# A nanobody interface with a death-on-curing family toxin

## The starting interface

The starting design was a nanobody (VHH) against a type II toxin-antitoxin system death-on-curing family toxin from Lactobacillaceae. All structures and effects on binding were computed rather than measured.

Target sequence: MDLNYILNSPLDQNTTEEANAQQTNEILDLLYKTVQPKLAGRGKTVYKIKDDKIQLQTEADKINIQINKREMDFLSVEDIIELNKEAQSLFEEEGIYGVAGLKDRGIVETAVNNIGKNSVVFGQDQFPTVSRKAAHLWFKLARYQAFNNGNKRTGLLATLNFLENNSYHVQYEELNLDKNYFYAVSKKIANDEWNEKDIQNFILKVCKLNLKEVHHD

Starting nanobody: EVQLVESGGGLVQAGDSLRLSCTASGRTLSVYDVAWFRQAPGKEREFVSVIRVRSGRTDYADSVRGRFSISADSAKNTVYLQMNSLKPEDTAVYYCAVGPISLLGLGTGESDYIHWGQGTQVTVSS

Predicted complex (target, then binder):
């Protein structure tokens, strides 16, 4: 009858009110998408928001969500370098010197700083939501040559880590997707076939929120 | 290059608890999934538990759910498996394994992991 969940919702403490409002709206849209399959039938859905709690109610079901605000989790430059070490061995790329794989640290620094500490330019966050930040991160790492090898795979892994660290989860089972599909997307990004908006739209299409179920009363 | 060292195994009686540790050197675990697998004599190695170290997200095999708890201490580069209410059927060599984030969720198959420890023996007597 009652379903109870916790959402660890990312909040960027170093951005604008407008960007935080956009992030909140993105969370609400994804939340509806996440919980809709858990609802029986097609009832009216009523949203009630009070004191960091969201209640969704139909004729048959009641879903209660406790919103826990968490600082948005950003990958460091060193995290991305570490991911490159694994990208080469896991995805059967040509063997290269893993420790000496970094070619241009500046590309990694720019990607990390643009979505994080340098995202606000003239009072406007250029990357206001997790999905927009993830799109920029993937774009920069997959398209440019920060590493001698594994750039497309590193971009993918970094993006998946960033999403997962911020309560976003890719719906691969529900969408019958596999790693070859995501690598093909990374290749489209690297070949300039997808811009950052295309990447953001893809992320929003394939993601849901990672909710933690709690004990029923 | 990555070295994984399990510890904490031993001989215990049914109903007892043990805590296994898996400490990594050579790489930081912060962007990886870490899993425990176990292999009983004459059986194939099976999944026990996994943690995505950075997020704290976990999963468990049905046979241990509710009895075992996996956790991580990123500062010590260590993952723990707390095993409560141990049964004789939990007797096995326990291995920790490290791999990147699986695209299909938390990975429960051996092929999702690339770096493996040497194992630690857990024996539960009746």
């Amino acid at each position: 009858m009652d379903l109870n969940y916790i959402l660890n919702s990312p909040l960027d403490q170093n951005t604008t009110e407008e960007a935080n409002a956009q992030q909140t709206n993105e969370i609400l849209d994804l939340l509806y998408k996440t919980v809709q399959p858990k609802l029986a039938g097609r009832g009216k859905t009523v949203y009630k928001i009070k004191d960091d709690k969201i209640q969704l109610q139909t004729e048959a079901d009641k879903i209660n969500i406790q919103i826990n605000k968490r600082e948005m989790d950003f990958l460091s430059v060193e995290d991305i370098i570490e991911l490159n070490k694994e990208a080469q061995s896991l995805f059967e790329e040509e063997g290269i010197y893993g420790v000496a794989g970094l070619k241009d640290r500046g590309i990694v620094e720019t990607a990390v700083n643009n979505i994080g500490k340098n995202s606000v330019v003239f009072g406007q966050d250029q990357f206001p939501t997790v999905s927009r930040k993830a799109a920029h991160l993937w774009f920069k790492l997959a398209r440019y040559q920060a590493f001698n090898n594994g750039n497309k795979r590193t971009g993918l892994l970094a993006t998946l880590n960033f999403l997962e660290n911020n309560s976003y989860h890719v719906q691969y089972e529900e969408l019958n997707l596999d790693k070859n599909y995501f690598y093909a997307v990374s290749k489209k990004i690297a070949n300039d076939e997808w811009n950052e908006k295309d990447i953001q739209n893809f992320i929003l299409k394939v993601c849901k929120l990672n909710l933690k179920e709690v004990h029923h009363d | 290059e990555v070295q994984l060292v399990e510890s904490g195994g031993g001989l215990v009686q049914a109903g007892d608890s043990l805590r296994l540790s898996c400490t990594a050197s050579g790489r930081t675990l912060s962007v990886y999934d870490v899993a425990w697998f176990r292999q009983a004599p004459g059986k194939e190695r099976e999944f026990v538990s996994v943690i995505r170290v950075r997020s704290g997200r976990t999963d468990y095999a049905d046979s241990v759910r509710g009895r075992f708890s996996i956790s991580a201490d990123s500062a010590k580069n260590t993952v723990y498996l707390q095993m409560n209410s141990l049964k004789p059927e939990d007797t096995a060599v326990y291995y920790c394994a490290v791999g990147p984030i699986s695209l299909l969720g938390l990975g429960t198959g051996e092929s999702d992991y690339i770096h493996w420890g040497q194992g630690t023996q857990v024996t539960v007597s009746s």

Residues are numbered sequentially along each chain. CDR1 lay against an acidic target helix, where R27 formed salt bridges with target E82 and E86 and V31 rested against target D79, E82 and L83. In CDR2, R54 paired with target D73 and D79, while R52 and R57 paired with target E164. CDR3 covered a more hydrophobic surface, with P100 against target L90 and L103 among target L160, K179 and F182.

Each mutant was built on and compared with the best design so far, termed the reference.

## The acidic face and its surroundings

With V31E and R54L, predicted affinity fell. The mutant could not be placed reliably, so its contacts were unknown. Charge mismatch was a plausible cause, since the pair removed the arginine serving target D73 and D79 and added a carboxylate near target D79 and E82.

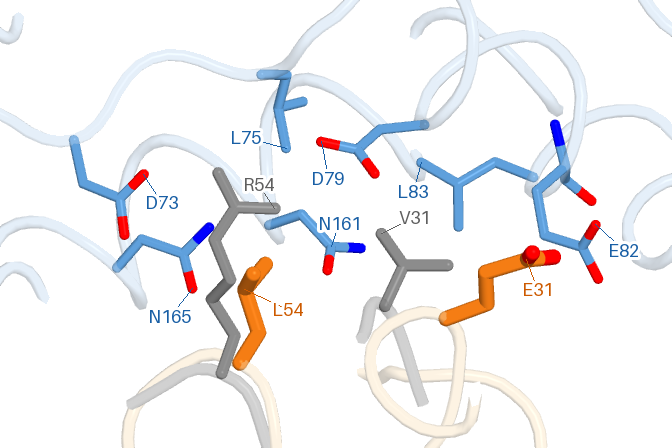
R54L and V31E overlaid on the reference pose near target D73, D79 and E82, with old side chains gray, new ones orange and target residues blue. Dashes in these pictures mark polar contacts in a single prediction; the text follows the consensus of the predictions, so the two can differ.

A mutant combining Y32P, R54S, S55I and L103I ranked lower and yielded no dependable binding geometry. Proline could not supply the tyrosine's hydrogen bond to target E82, nor serine the salt bridges of binder R54, although neither loss was tested alone.

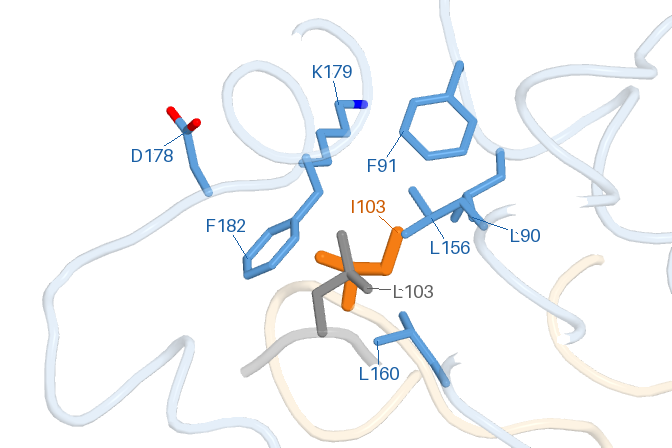
L103I beside target L160, K179 and F182.

Together, V31I, S55Y, P100S and L104F were predicted to diminish binding. Binder P100 had rested on target L90, and L104 on target Y172. Removing the proline may have loosened CDR3, but the new placement was too uncertain to explain the result.

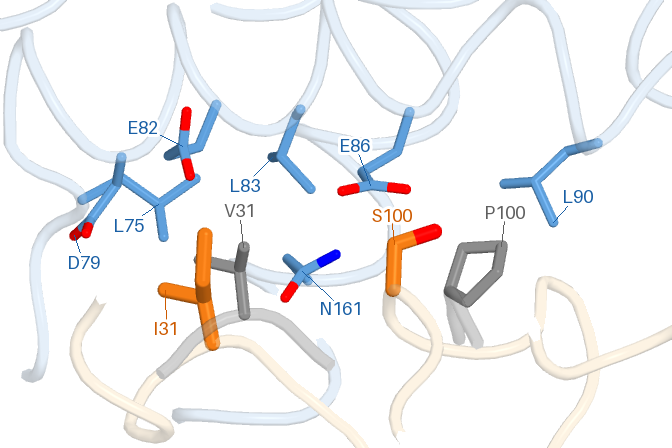
V31I and P100S with target D79, E82, L83 and L90.

## Around target E164

D33Y alone raised predicted affinity sharply and gave a new reference. The aspartate had made no stable target contact, and the tyrosine only grazed target E164. Nearby, binder R52 exchanged its salt bridge to E164 for hydrogen bonds with target N161 and N165, and binder R57 settled against target N210, while CDR3 lost some packing. The benefit probably came from removing a negative charge near an acidic surface and rearranging neighboring side chains.

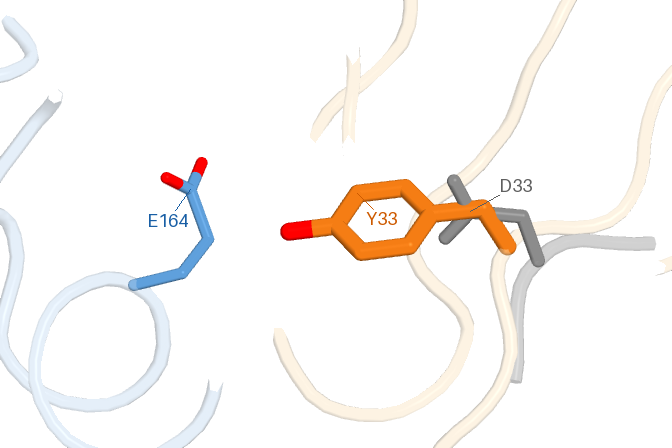
D33Y next to target E164.

Adding V31I and S55N improved predicted binding, and both were carried forward. Isoleucine met the same target residues as valine with slightly more bulk. Asparagine formed a hydrogen bond to the backbone of target E164, which serine had only brushed. Either change may have outweighed the loss of hydrogen bonds from binder S30 and Y32 to target D79 and E82.

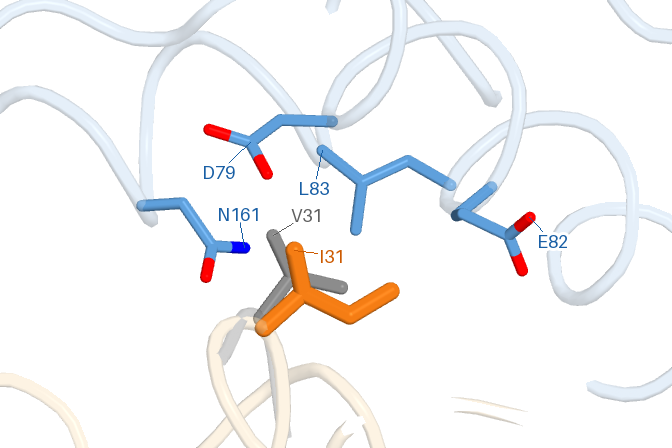
V31I among target D79, E82 and L83.

## The hydrophobic patch and the charged contacts

L103F left predicted binding essentially unchanged and was not retained. In the reference, leucine contacted target Y172 and K179; phenylalanine also reached target F91, L160 and F182. The contacts did not explain why this broader packing brought no gain.

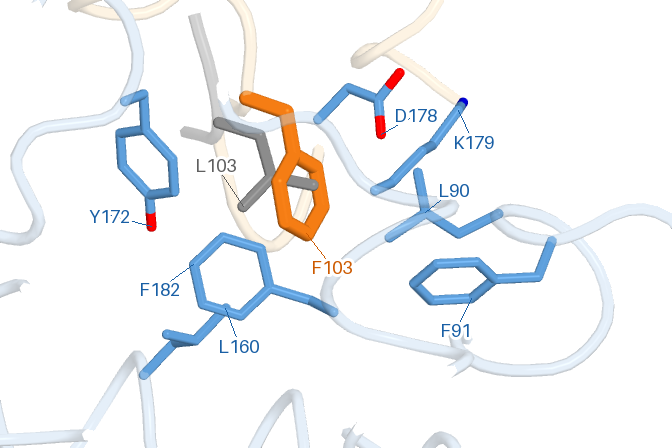
L103F with target F91, L160, Y172, K179 and F182.

The combination of R27L, I31M, S102A and D112L ranked far lower. The salt bridges from binder R27 to target E82 and E86 disappeared, and M31 kept only its contact with target D79. Binder position 102 traded a backbone hydrogen bond to target Y172 for packing against target L157. A weaker hold on the acidic helix was a likely contributor.

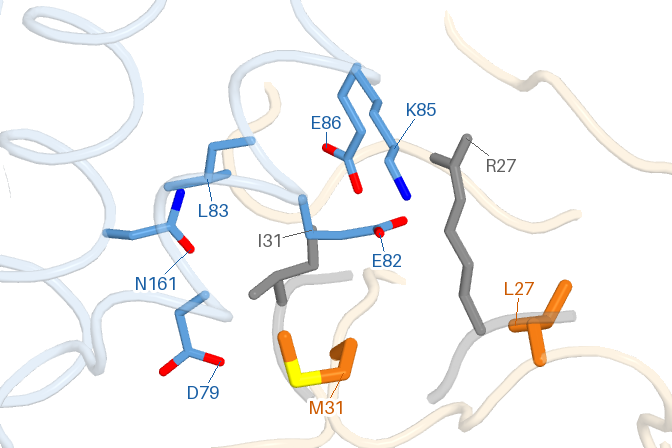
I31M and R27L near target D79, E82, K85 and E86.

With R27Y, I31V, R52S and R54D, predicted affinity fell steeply, and no reliable complex emerged. The replaced arginines had supplied salt bridges or hydrogen bonds across the polar face, and an aspartate at binder position 54 would probably repel target D73 and D79.

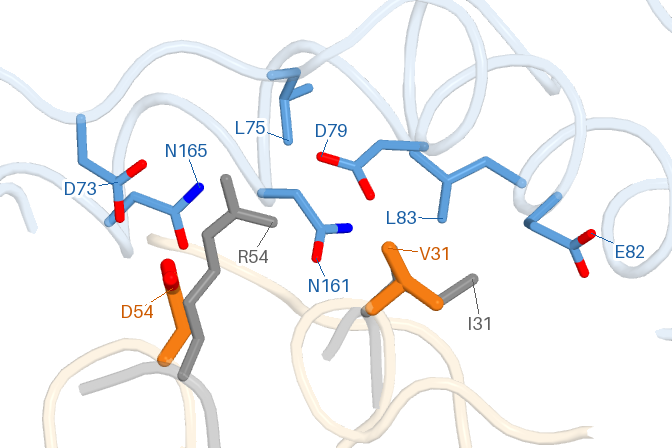
I31V and R54D overlaid on the reference pose near target D73, D79, E82 and L83.

A mutant carrying G99S, I101V, L103F and E110P ranked about level with the reference, which was kept. Valine preserved the isoleucine's contacts with target L90, L157 and L160, and phenylalanine again reached target F91. Binder S99 and P110 had little or no target contact, consistent with a neutral result.

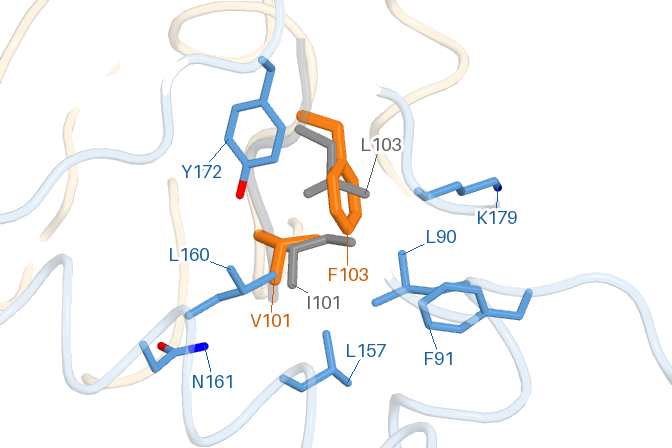
L103F and I101V among target L90, F91, L157, L160 and Y172.

Y32F with R54Y greatly reduced predicted binding and left the nanobody's position uncertain. Phenylalanine lacked the hydroxyl available for the hydrogen bond to target E86, and tyrosine could not reproduce the charge pairing with target D73 and D79. Every mutant lacking binder R54 had lost ground, suggesting that it mattered, although it was never changed alone.

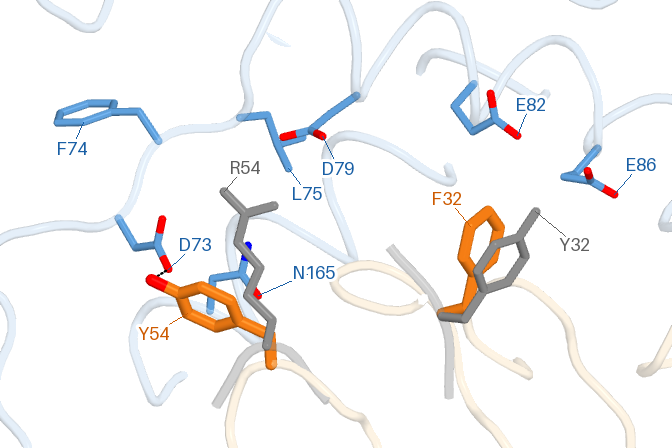
R54Y and Y32F with target D73, D79, E82 and E86.

## The CDR3 footprint and its neighbors

P100N and H115I were predicted to diminish binding substantially. Proline had nestled against target E86, L90 and L157, with a backbone hydrogen bond to target N161, while histidine had hydrogen-bonded to E86. Neither replacement held a stable contact, and binder I114 lost its packing against target E86 and L90, suggesting that this side of CDR3 had disengaged.

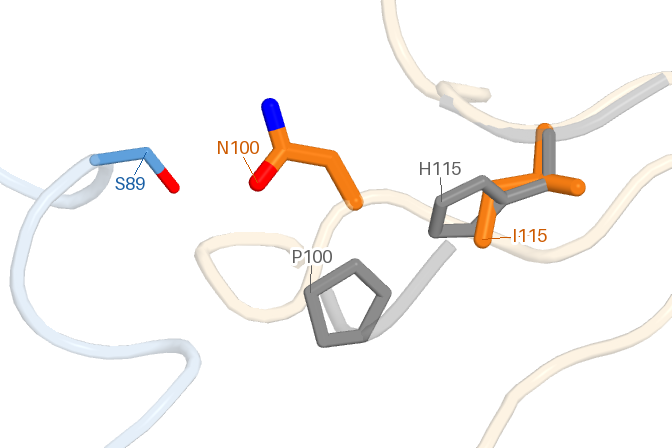
P100N and H115I near target S89, with the reference nanobody overlaid on the mutant pose.

With N55T, L103F, L104Y and T108S, predicted affinity rose, and this mutant became the reference. Threonine gave up the hydrogen bond to the backbone of target E164 and leaned on target N165. Binder F103 filled the patch around target F91, L160 and F182, Y104 skimmed target E173, D178 and K179, and S108 made no lasting contact. Because L103F alone had been neutral, the gain presumably required at least one accompanying mutation.

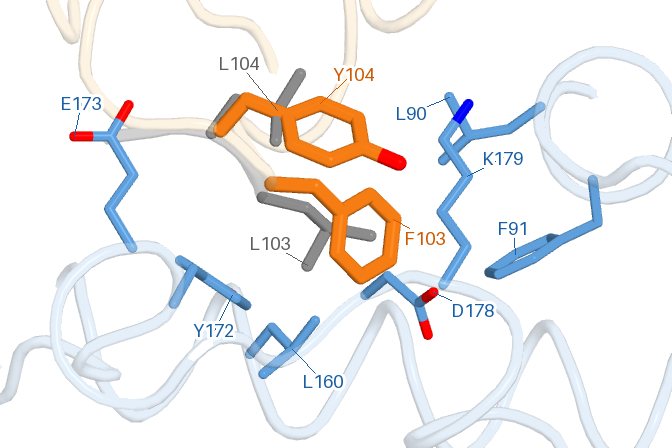
L103F and L104Y beside target F91, L160, Y172, E173 and K179.

The mutant bearing Y33I, R57G, I101F and S111I ranked lower. Binder position 33 lost its contact with target E164, and glycine removed the arginine's salt bridge to E164 and hydrogen bonds to target H169 and N210. Binder F101 shifted from target L90 and L157 toward N161, E164 and Y172, which apparently did not compensate.

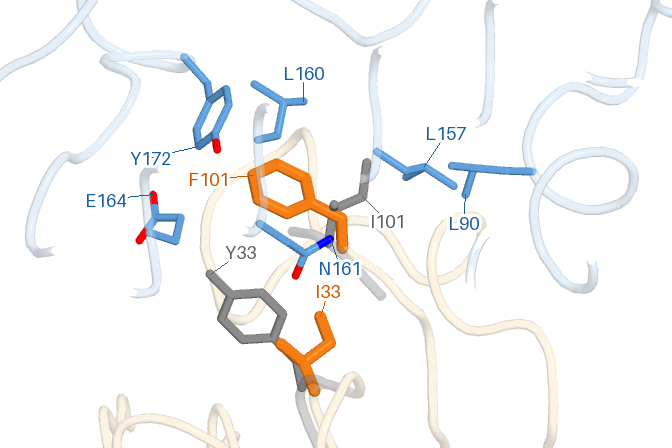
I101F and Y33I with target L90, L157, L160, E164 and Y172.

S30Q, I31M, P100L and G105W together reduced predicted binding. Methionine reached target L75 and N161 but left E82, and tryptophan lay against target E173. Leucine kept the proline's packing but lost the backbone hydrogen bond to target N161. That bond, or the rigidity of proline, may have been worth more than the added bulk.

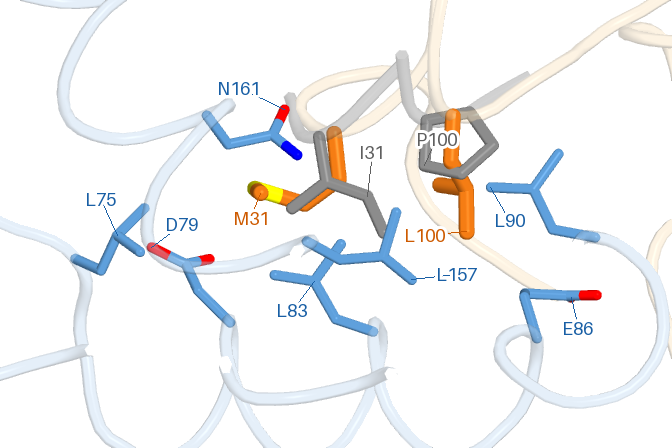
I31M and P100L near target L75, L83, E86, L157 and N161.

## The complete interface

The best design carried V31I, D33Y, S55T, L103F, L104Y and T108S. It ranked far higher than the starting nanobody, and its interface was predicted with confidence.

Final nanobody: EVQLVESGGGLVQAGDSLRLSCTASGRTLSIYYVAWFRQAPGKEREFVSVIRVRTGRTDYADSVRGRFSISADSAKNTVYLQMNSLKPEDTAVYYCAVGPISFYGLGSGESDYIHWGQGTQVTVSS

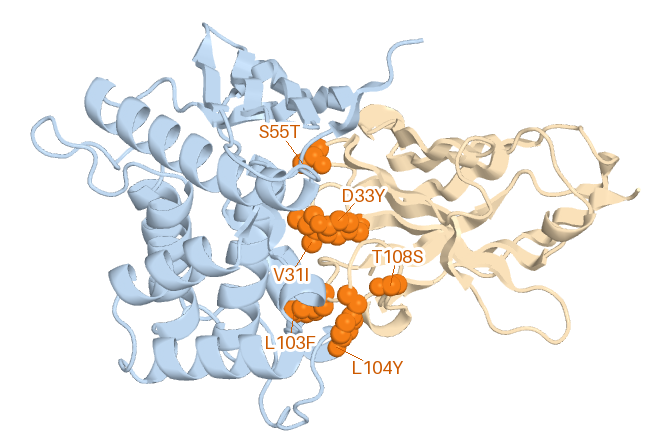
The final complex, with the target pale blue, the nanobody pale orange and side chains that differ from the start as orange spheres.

The predictions favored a binder that met the target's acidic face with arginines: R27 at target E82 and E86, R54 at target D73 and D79, and R57 at target E164, with R52 hydrogen-bonding to target N161 and N165. Tyrosine in place of aspartate at binder position 33 gave the only gain traced to a single mutation. A branched hydrophobic residue at binder position 31 and hydrogen-bonding side chains at 32 and 115 completed the hold on the acidic helix.

On the hydrophobic surface, the favored CDR3 kept P100, an aliphatic residue at 101, leucine or phenylalanine at 103, and I114. Although mostly drawn from combined mutations, the predictions argued against placing acidic side chains near the target's carboxylates, removing the interface arginines or replacing P100.